Q: The target is a bacterial HD domain-containing protein: MELKDQYFHSLLKYTKALSVALGFRDLLTHLHSKRVMGLSVQIGKHFGLSNNEINILKIAAEFHDIGKIGIPDHILLKSSAFDEDEWSIMKQHSEIGEKILASAEVKGAQHVALIVRHHHEYYNGLGYPDKLAGKNIPVCARIISIADSYDAMAETRSYSRRRAHSEIMDILHQESGTKHDPELIAVFSEIIETSQYKAGHFNPV

The starting nanobody, numbered sequentially like the target, is: QVQLVESGGGLVQAEGSLRLSCLVSGDFASAKYLGWYRQAPGKQREFVARIFLAGSTRYADSVRGRFTISKDNSKKTLYLQMGSLQPEDTAVYYCRLFNTRAYWGQGTQVTVSS

Computed backbone of the complex, before any changes:
Amino acid sequence: MELKDQYFHSLLKYTKALSVALGFRDLLTHLHSKRVMGLSVQIGKHFGLSNNEINILKIAAEFHDIGKIGIPDHILLKSSAFDEDEWSIMKQHSEIGEKILASAEVKGAQHVALIVRHHHEYYNGLGYPDKLAGKNIPVCARIISIADSYDAMAETRSYSRRRAHSEIMDILHQESGTKHDPELIAVFSEIIETSQYKAGHFNPV
Amino acid sequence: QVQLVESGGGLVQAEGSLRLSCLVSGDFASAKYLGWYRQAPGKQREFVARIFLAGSTRYADSVRGRFTISKDNSKKTLYLQMGSLQPEDTAVYYCRLFNTRAYWGQGTQVTVSS
């Protein structure tokens, strides 16, 4: 699917307004989405995606969490661990995000929506919502999954210990081949070391 | 410790072919991926092709369908078969290995004359 510049711009404007609205409910989700987009594009370019694939990735990555707009406040804003029922509701954000993006009825929106639906699939097939495995998961979704995991561990919403970069990389390495695509983990491992999105100590030095 | 030595460069006519080799000494087995990059005079080094440990490959759009990356694990050698060469393919070609850090070869010159 090619995403022409006019359709890309229209889809971006539509979803950007919704992302800003989501930011009023959950600022951390909004800021997280911007960092995930930046990091996903770095992974995608280094991996060798085409320019068209990068355009699709930009939209899907920035708006991968747009479905949180449909999650009840008492779950979305919870500061403690989810129980099984709450987790079941939170998982719906991937499908809600798909529905929001598909509703735009702009060329390319269905492709972006599909990527957003699957950004929590695990490479080993144990993710959600459809339990896709391996290369059956869209490549942009596999990229977003890595960027999302990294940023979530680096930029914890509540004041709790941020994970150090080396700790995050140990976790991602252990998840290579299970949660994450091992080829994309290899690419990520290289690019993150010089990335502006690398997890760091808050130290202005 | 890893060392990479490219060979097989040279002068070739447009539409011709070349095969580049990269001999890896040191820890070949720990490589996550290997690849070829190139740098034309006055330009930035650019990605050409990559092969991952399990054998899947990626190519830059400018070379897709013309170049083929491969490796021989027993010889610890990375290859780049370059076909349908054009003057814009003229560059120094670098072999790269990534494991926990990146290693580069010294480069081999490829010159495509019209």

A: All structures and effects described here come from a prediction model, and real binding may differ.

Q: Will alanine in place of Phe98, aspartate in place of Thr100 and asparagine in place of Arg101, all in CDR3, let the binder engage more strongly?

A: No, far less strongly, the model predicts, and it finds no reliable pose. Only Phe98 had steady contacts, against the target's Ser189 and Glu190, but the three substitutions cannot be judged separately.

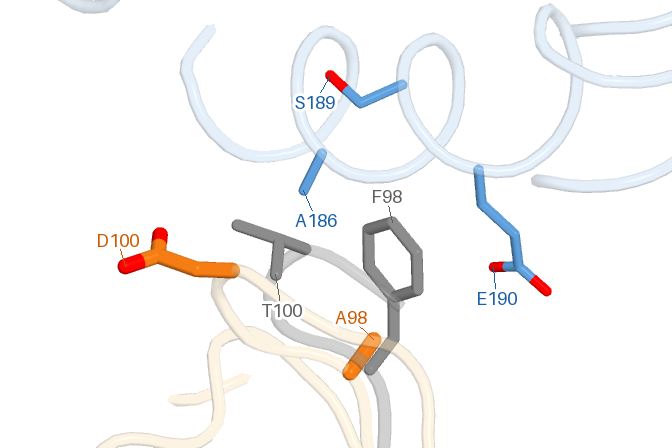
Alanine 98 and aspartate 100 near the target's Ala186, Ser189 and Glu190, with old side chains gray, new ones orange and target residues blue. Only one of the repeated predictions is pictured each time, with dashes for its possible hydrogen bonds; the text counts only contacts that most of the models share.

Q: Is methionine in place of Leu34, in CDR1, a help, a hindrance or neither?

A: A predicted help, and this mutant becomes the baseline. Neither residue steadily touches the target, so contacts do not explain the gain.

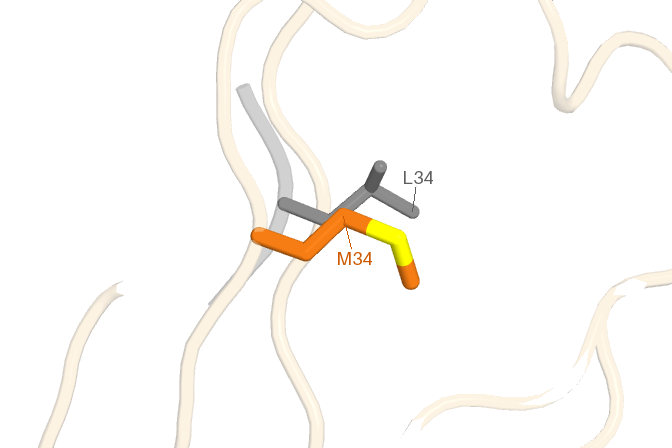
Methionine in place of Leu34, with no target residue close enough to draw.

Q: What would you anticipate from prolines in place of both Phe98 and Ala102 in CDR3?

A: A steep predicted decline, with no dependable pose. Phe98 rested against the target's Glu190, which Ala102 only grazed. Two prolines may constrain this loop awkwardly.

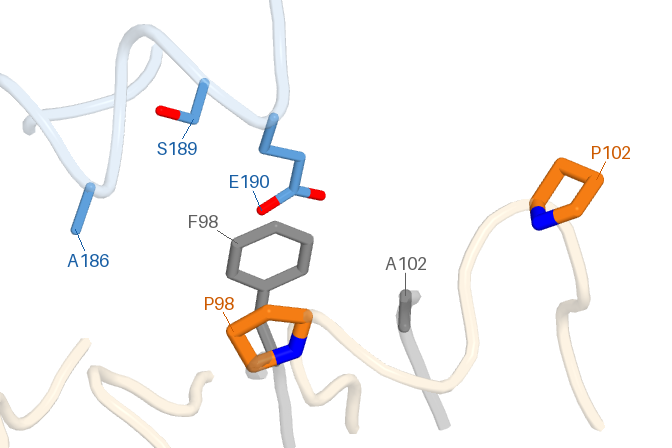
Prolines 98 and 102 near the target's Ala186, Ser189 and Glu190.

Q: Up, down or flat for threonine in place of Ser56, in CDR2, with proline in place of Phe98?

A: Flat in the model, so the baseline stays. Threonine keeps serine's hydrogen bond to the target's Glu183 and adds packing there, while the binder's Arg58 gains contact with the target's Gly48. However, Pro98 hardly reaches Glu190, and the binder's Arg96 loses its salt bridge to that glutamate. Gains and losses may cancel.

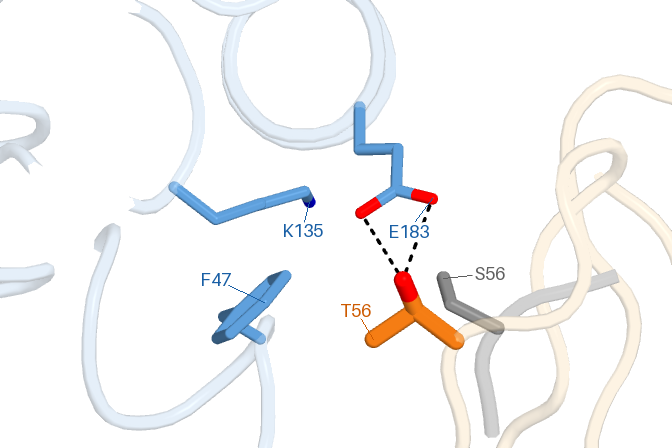
Threonine 56 with the target's Phe47, Lys135 and Glu183.

Q: Does glycine in place of Asn99, in CDR3, leave binding unchanged?

A: No, predicted binding goes down, and the mutant is dropped. Neither residue makes steady target contact, leaving the cause unclear.

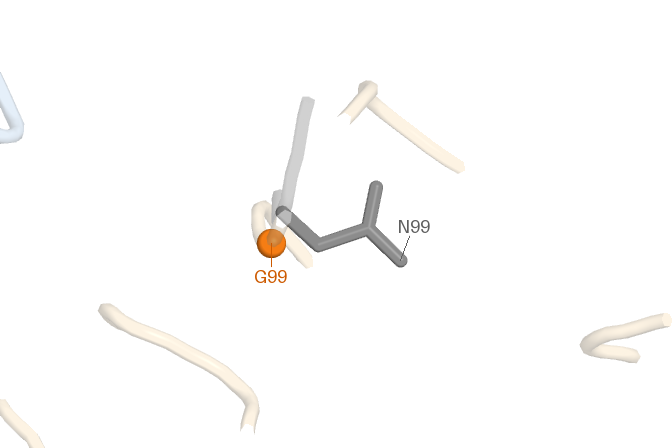
Glycine in place of Asn99, with no target residue in drawing range.

Q: Would threonine in place of Ser56, together with glycine in place of Asn99, strengthen the grip?

A: Yes, the modelled grip strengthens, and both join the baseline. Where serine hydrogen-bonded to the target's Glu183, threonine bonds to Lys135 too. The binder's Tyr33 and Arg58 gain packing on the target's His46 and Gly48, respectively. Gly99 still has no steady contact and hurt on its own, so threonine probably drives the gain in this pairing.

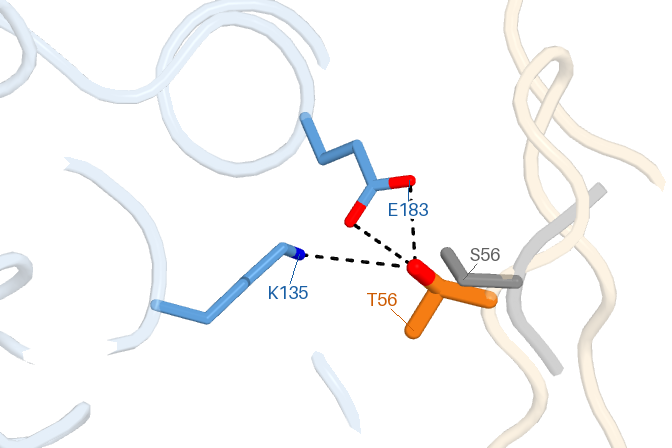
Threonine 56 beside the target's Lys135 and Glu183.

Q: Will serine in place of Arg50, in CDR2, make the binder engage more strongly?

A: No, predicted engagement is much weaker, with no convincing pose. Arginine hydrogen-bonded to the backbone of the target's His46, and serine is probably too short to do so.

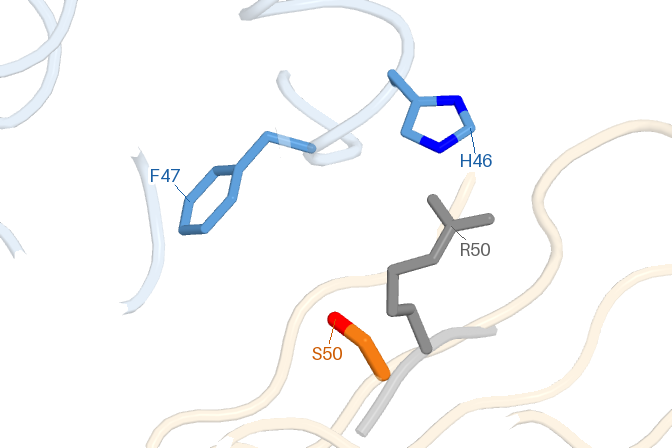
Serine in place of Arg50 near the target's His46 and Phe47.

Q: What is your verdict on leucine in place of Tyr33, in CDR1, with asparagine in place of Arg58, in CDR2?

A: A major hindrance in the prediction, which yields no trustworthy pose. Tyr33 hydrogen-bonded to the target's His46 and Glu190 and packed against His46, Ala186 and Val187. Arg58 lay along the target's Phe47, Gly48 and Leu49 and formed a salt bridge with Glu53. Either loss could matter.

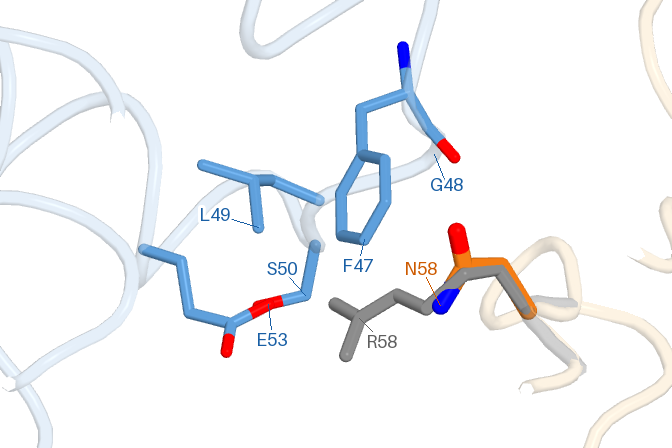
Asparagine 58, overlaid on the baseline pose, near the target's Phe47, Gly48, Leu49, Ser50 and Glu53.

Q: What would you expect from glutamate in place of Arg96, in CDR3?

A: A large decline in predicted binding. A salt bridge with the target's Glu190 gives way to two neighboring negative charges, which presumably repel. The binder's Phe98 gains packing on the target's Ser189, but Tyr33 loses its packing on His46.

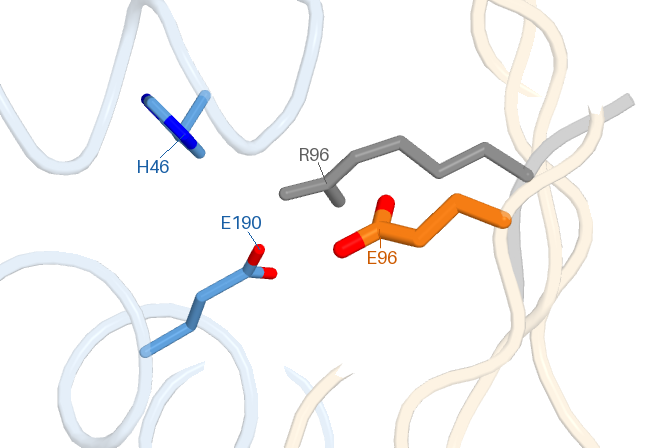
Glutamate in place of Arg96 with the target's His46 and Glu190.

Q: Up, down or flat for serine in place of Tyr33, tyrosine in place of Arg50 and tryptophan in place of Phe98?

A: Far down, by prediction, and no pose is credible. The original residues together engaged the target's His46, Ala186, Val187 and Glu190. With all three binding loops altered, no single substitution can be blamed.

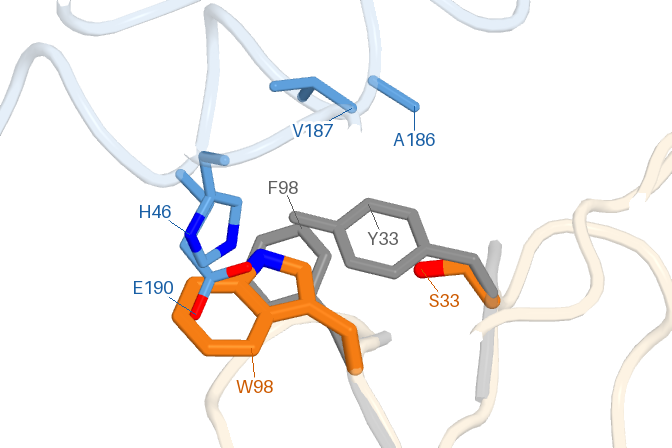
Serine 33 and tryptophan 98, overlaid on the baseline pose, near the target's His46, Ala186, Val187 and Glu190.

Q: Is binding unchanged with phenylalanine in place of Tyr33, asparagine in place of Thr56 and leucine in place of Arg58?

A: No, modelled binding falls sharply and the pose is uncertain. Phenylalanine lacks Tyr33's hydroxyl, leucine cannot form a salt bridge with the target's Glu53, and asparagine may not reproduce threonine's bonds to Lys135 and Glu183. Their shares are unknown.

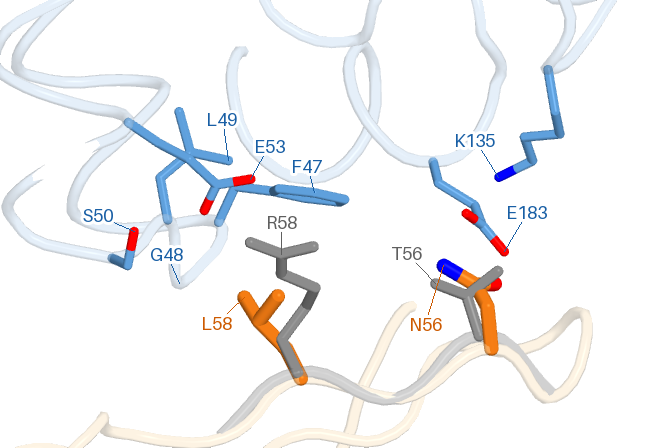
Leucine 58 and asparagine 56, overlaid on the baseline pose, near the target's Phe47, Gly48, Leu49, Ser50, Glu53, Lys135 and Glu183.

Q: Would leucine in place of Tyr33, alone, tighten the grip?

A: No, the predicted grip weakens greatly, with no reliable pose. Leucine is hydrophobic but offers neither tyrosine's flat ring nor its hydrogen bonds to the target's His46 and Glu190.

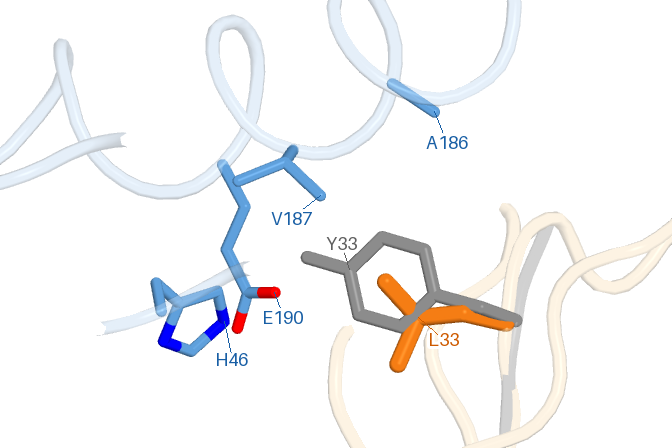
Leucine 33, overlaid on the baseline pose, near the target's His46, Ala186, Val187 and Glu190.

Q: Will proline in place of Ala102, alone, let the binder engage more strongly?

A: Yes, more strongly in the model, and it enters the baseline. Both residues merely brush the target's Glu190, so contacts offer no explanation. Proline might steady CDR3, though the earlier double-proline mutant suggests that context matters.

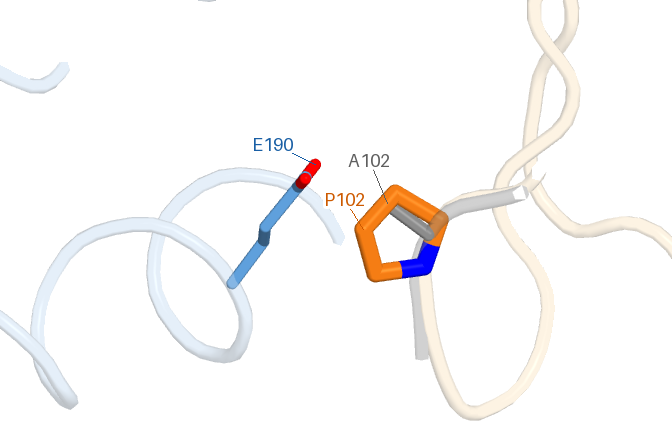
Proline in place of Ala102 near the target's Glu190.

Q: Help, hindrance or neither: phenylalanine in place of Tyr33 with histidine in place of Tyr59, in CDR2?

A: A severe predicted hindrance, leaving the pose unresolved. Tyr59 only skimmed the target's Gly48, so the much better connected Tyr33 is the likelier cause.

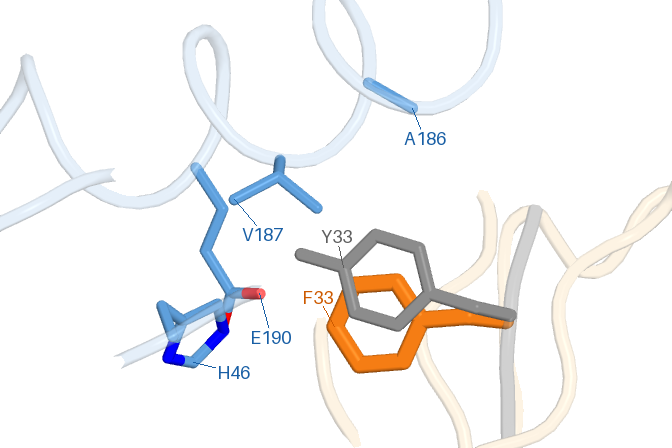
Phenylalanine 33, overlaid on the baseline pose, near the target's His46, Ala186, Val187 and Glu190.

Q: What would you anticipate from phenylalanine in place of Tyr33 by itself?

A: A large computed decline, again without a dependable pose. Only the hydroxyl is removed, suggesting that a ring is not enough and that the hydrogen bonds to the target's His46 and Glu190 are crucial.

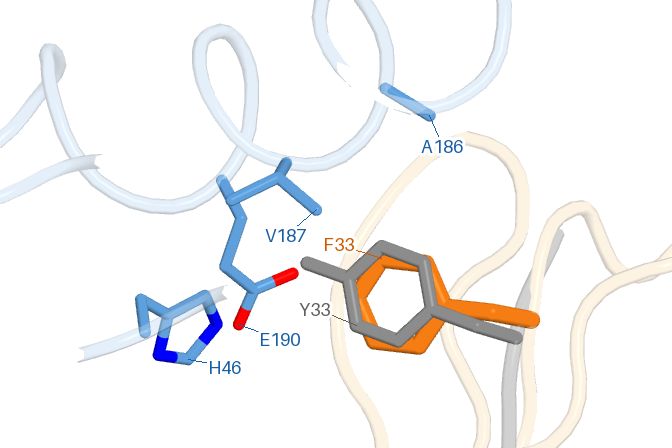
Phenylalanine in place of Tyr33 with the target's His46, Ala186, Val187 and Glu190.

Q: Up, down or flat for serine in place of Ala54, in CDR2, with proline in place of Phe98 and lysine in place of Arg101?

A: Up, the model predicts, and all three join the baseline. Alanine scarcely met the target's Glu183, whereas serine hydrogen-bonds to it. Pro98 gives up most of phenylalanine's contact with Glu190, and position 101 still has no steady contact. The new bond plausibly helps, but no mutant isolates it.

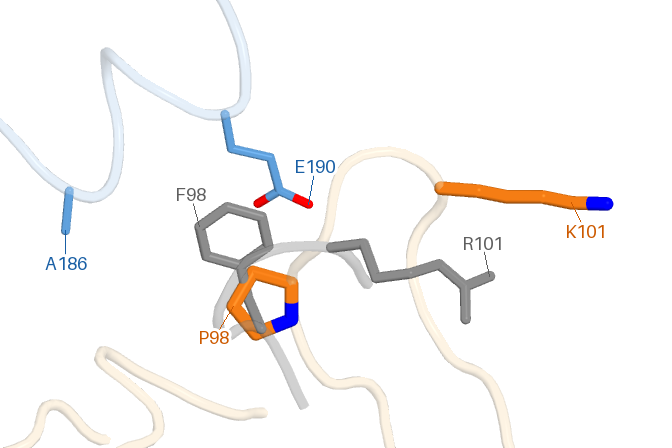
Proline 98 and lysine 101 with the target's Ala186 and Glu190.

Q: Do tryptophan in place of Ser54, lysine in place of Tyr59 and aspartate in place of Gly99 leave binding unchanged?

A: No, predicted binding drops steeply, with no convincing pose. Bulky tryptophan replaces the serine bonded to the target's Glu183. Aspartate may bring negative charge near Glu190, to which Gly99's backbone hydrogen-bonds in this baseline. Tyr59 had only slight contact with the target's Gly48. The effects cannot be separated.

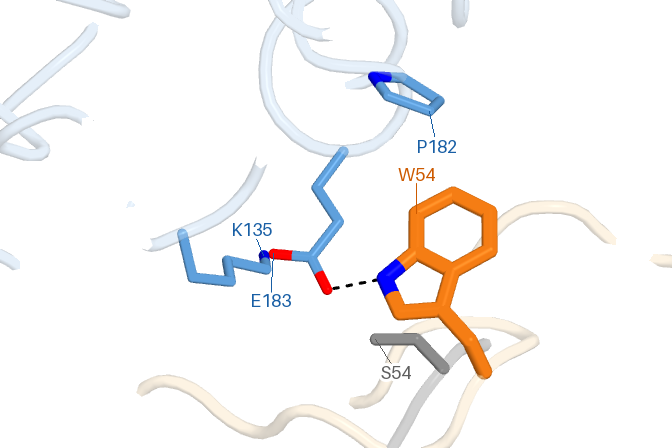
Tryptophan 54 near the target's Lys135, Pro182 and Glu183.

Q: Which design comes out best?

A: The baseline carrying Met34, Ser54, Thr56, Pro98, Gly99, Lys101 and Pro102, which has a confidently modelled interface and far better predicted binding than the start: QVQLVESGGGLVQAEGSLRLSCLVSGDFASAKYMGWYRQAPGKQREFVARIFLSGTTRYADSVRGRFTISKDNSKKTLYLQMGSLQPEDTAVYYCRLPGTKPYWGQGTQVTVSS

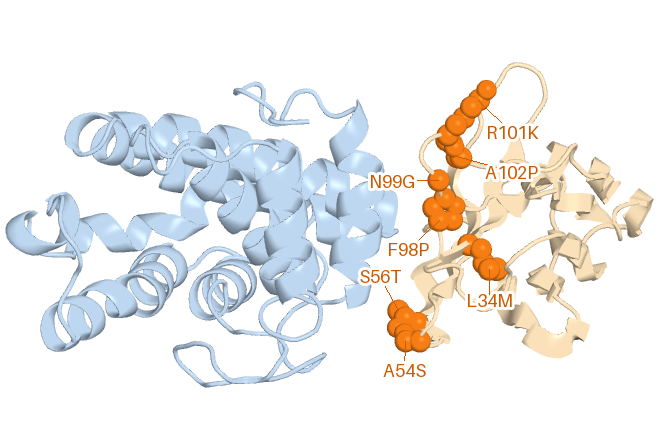
The final complex, with the target pale blue, the binder pale orange and side chains that differ from the start as orange spheres.

Q: What does this target want from a binder?

A: The predictions favor tyrosine at binder position 33, its ring against the target's Ala186 and Val187 and its hydroxyl bonding to His46 and Glu190. They also favor arginine at 50, reaching the His46 backbone, and at 96, pairing with Glu190.

Around the target's Glu183, the best design places small hydroxyl side chains at 54 and 56, with the binder's Phe52 packing on the target's Phe47, Glu183 and Val187. The binder's Arg58 covers the target's Phe47 to Leu49 and pairs with Glu53, although it was never changed alone.

The predictions argue against removing Tyr33's hydroxyl, shortening Arg50 to serine or placing an acid opposite Glu190. They favor Met34 and Pro102 for reasons the contacts leave open, while Pro98 and Gly99 appear in improved designs only alongside other substitutions.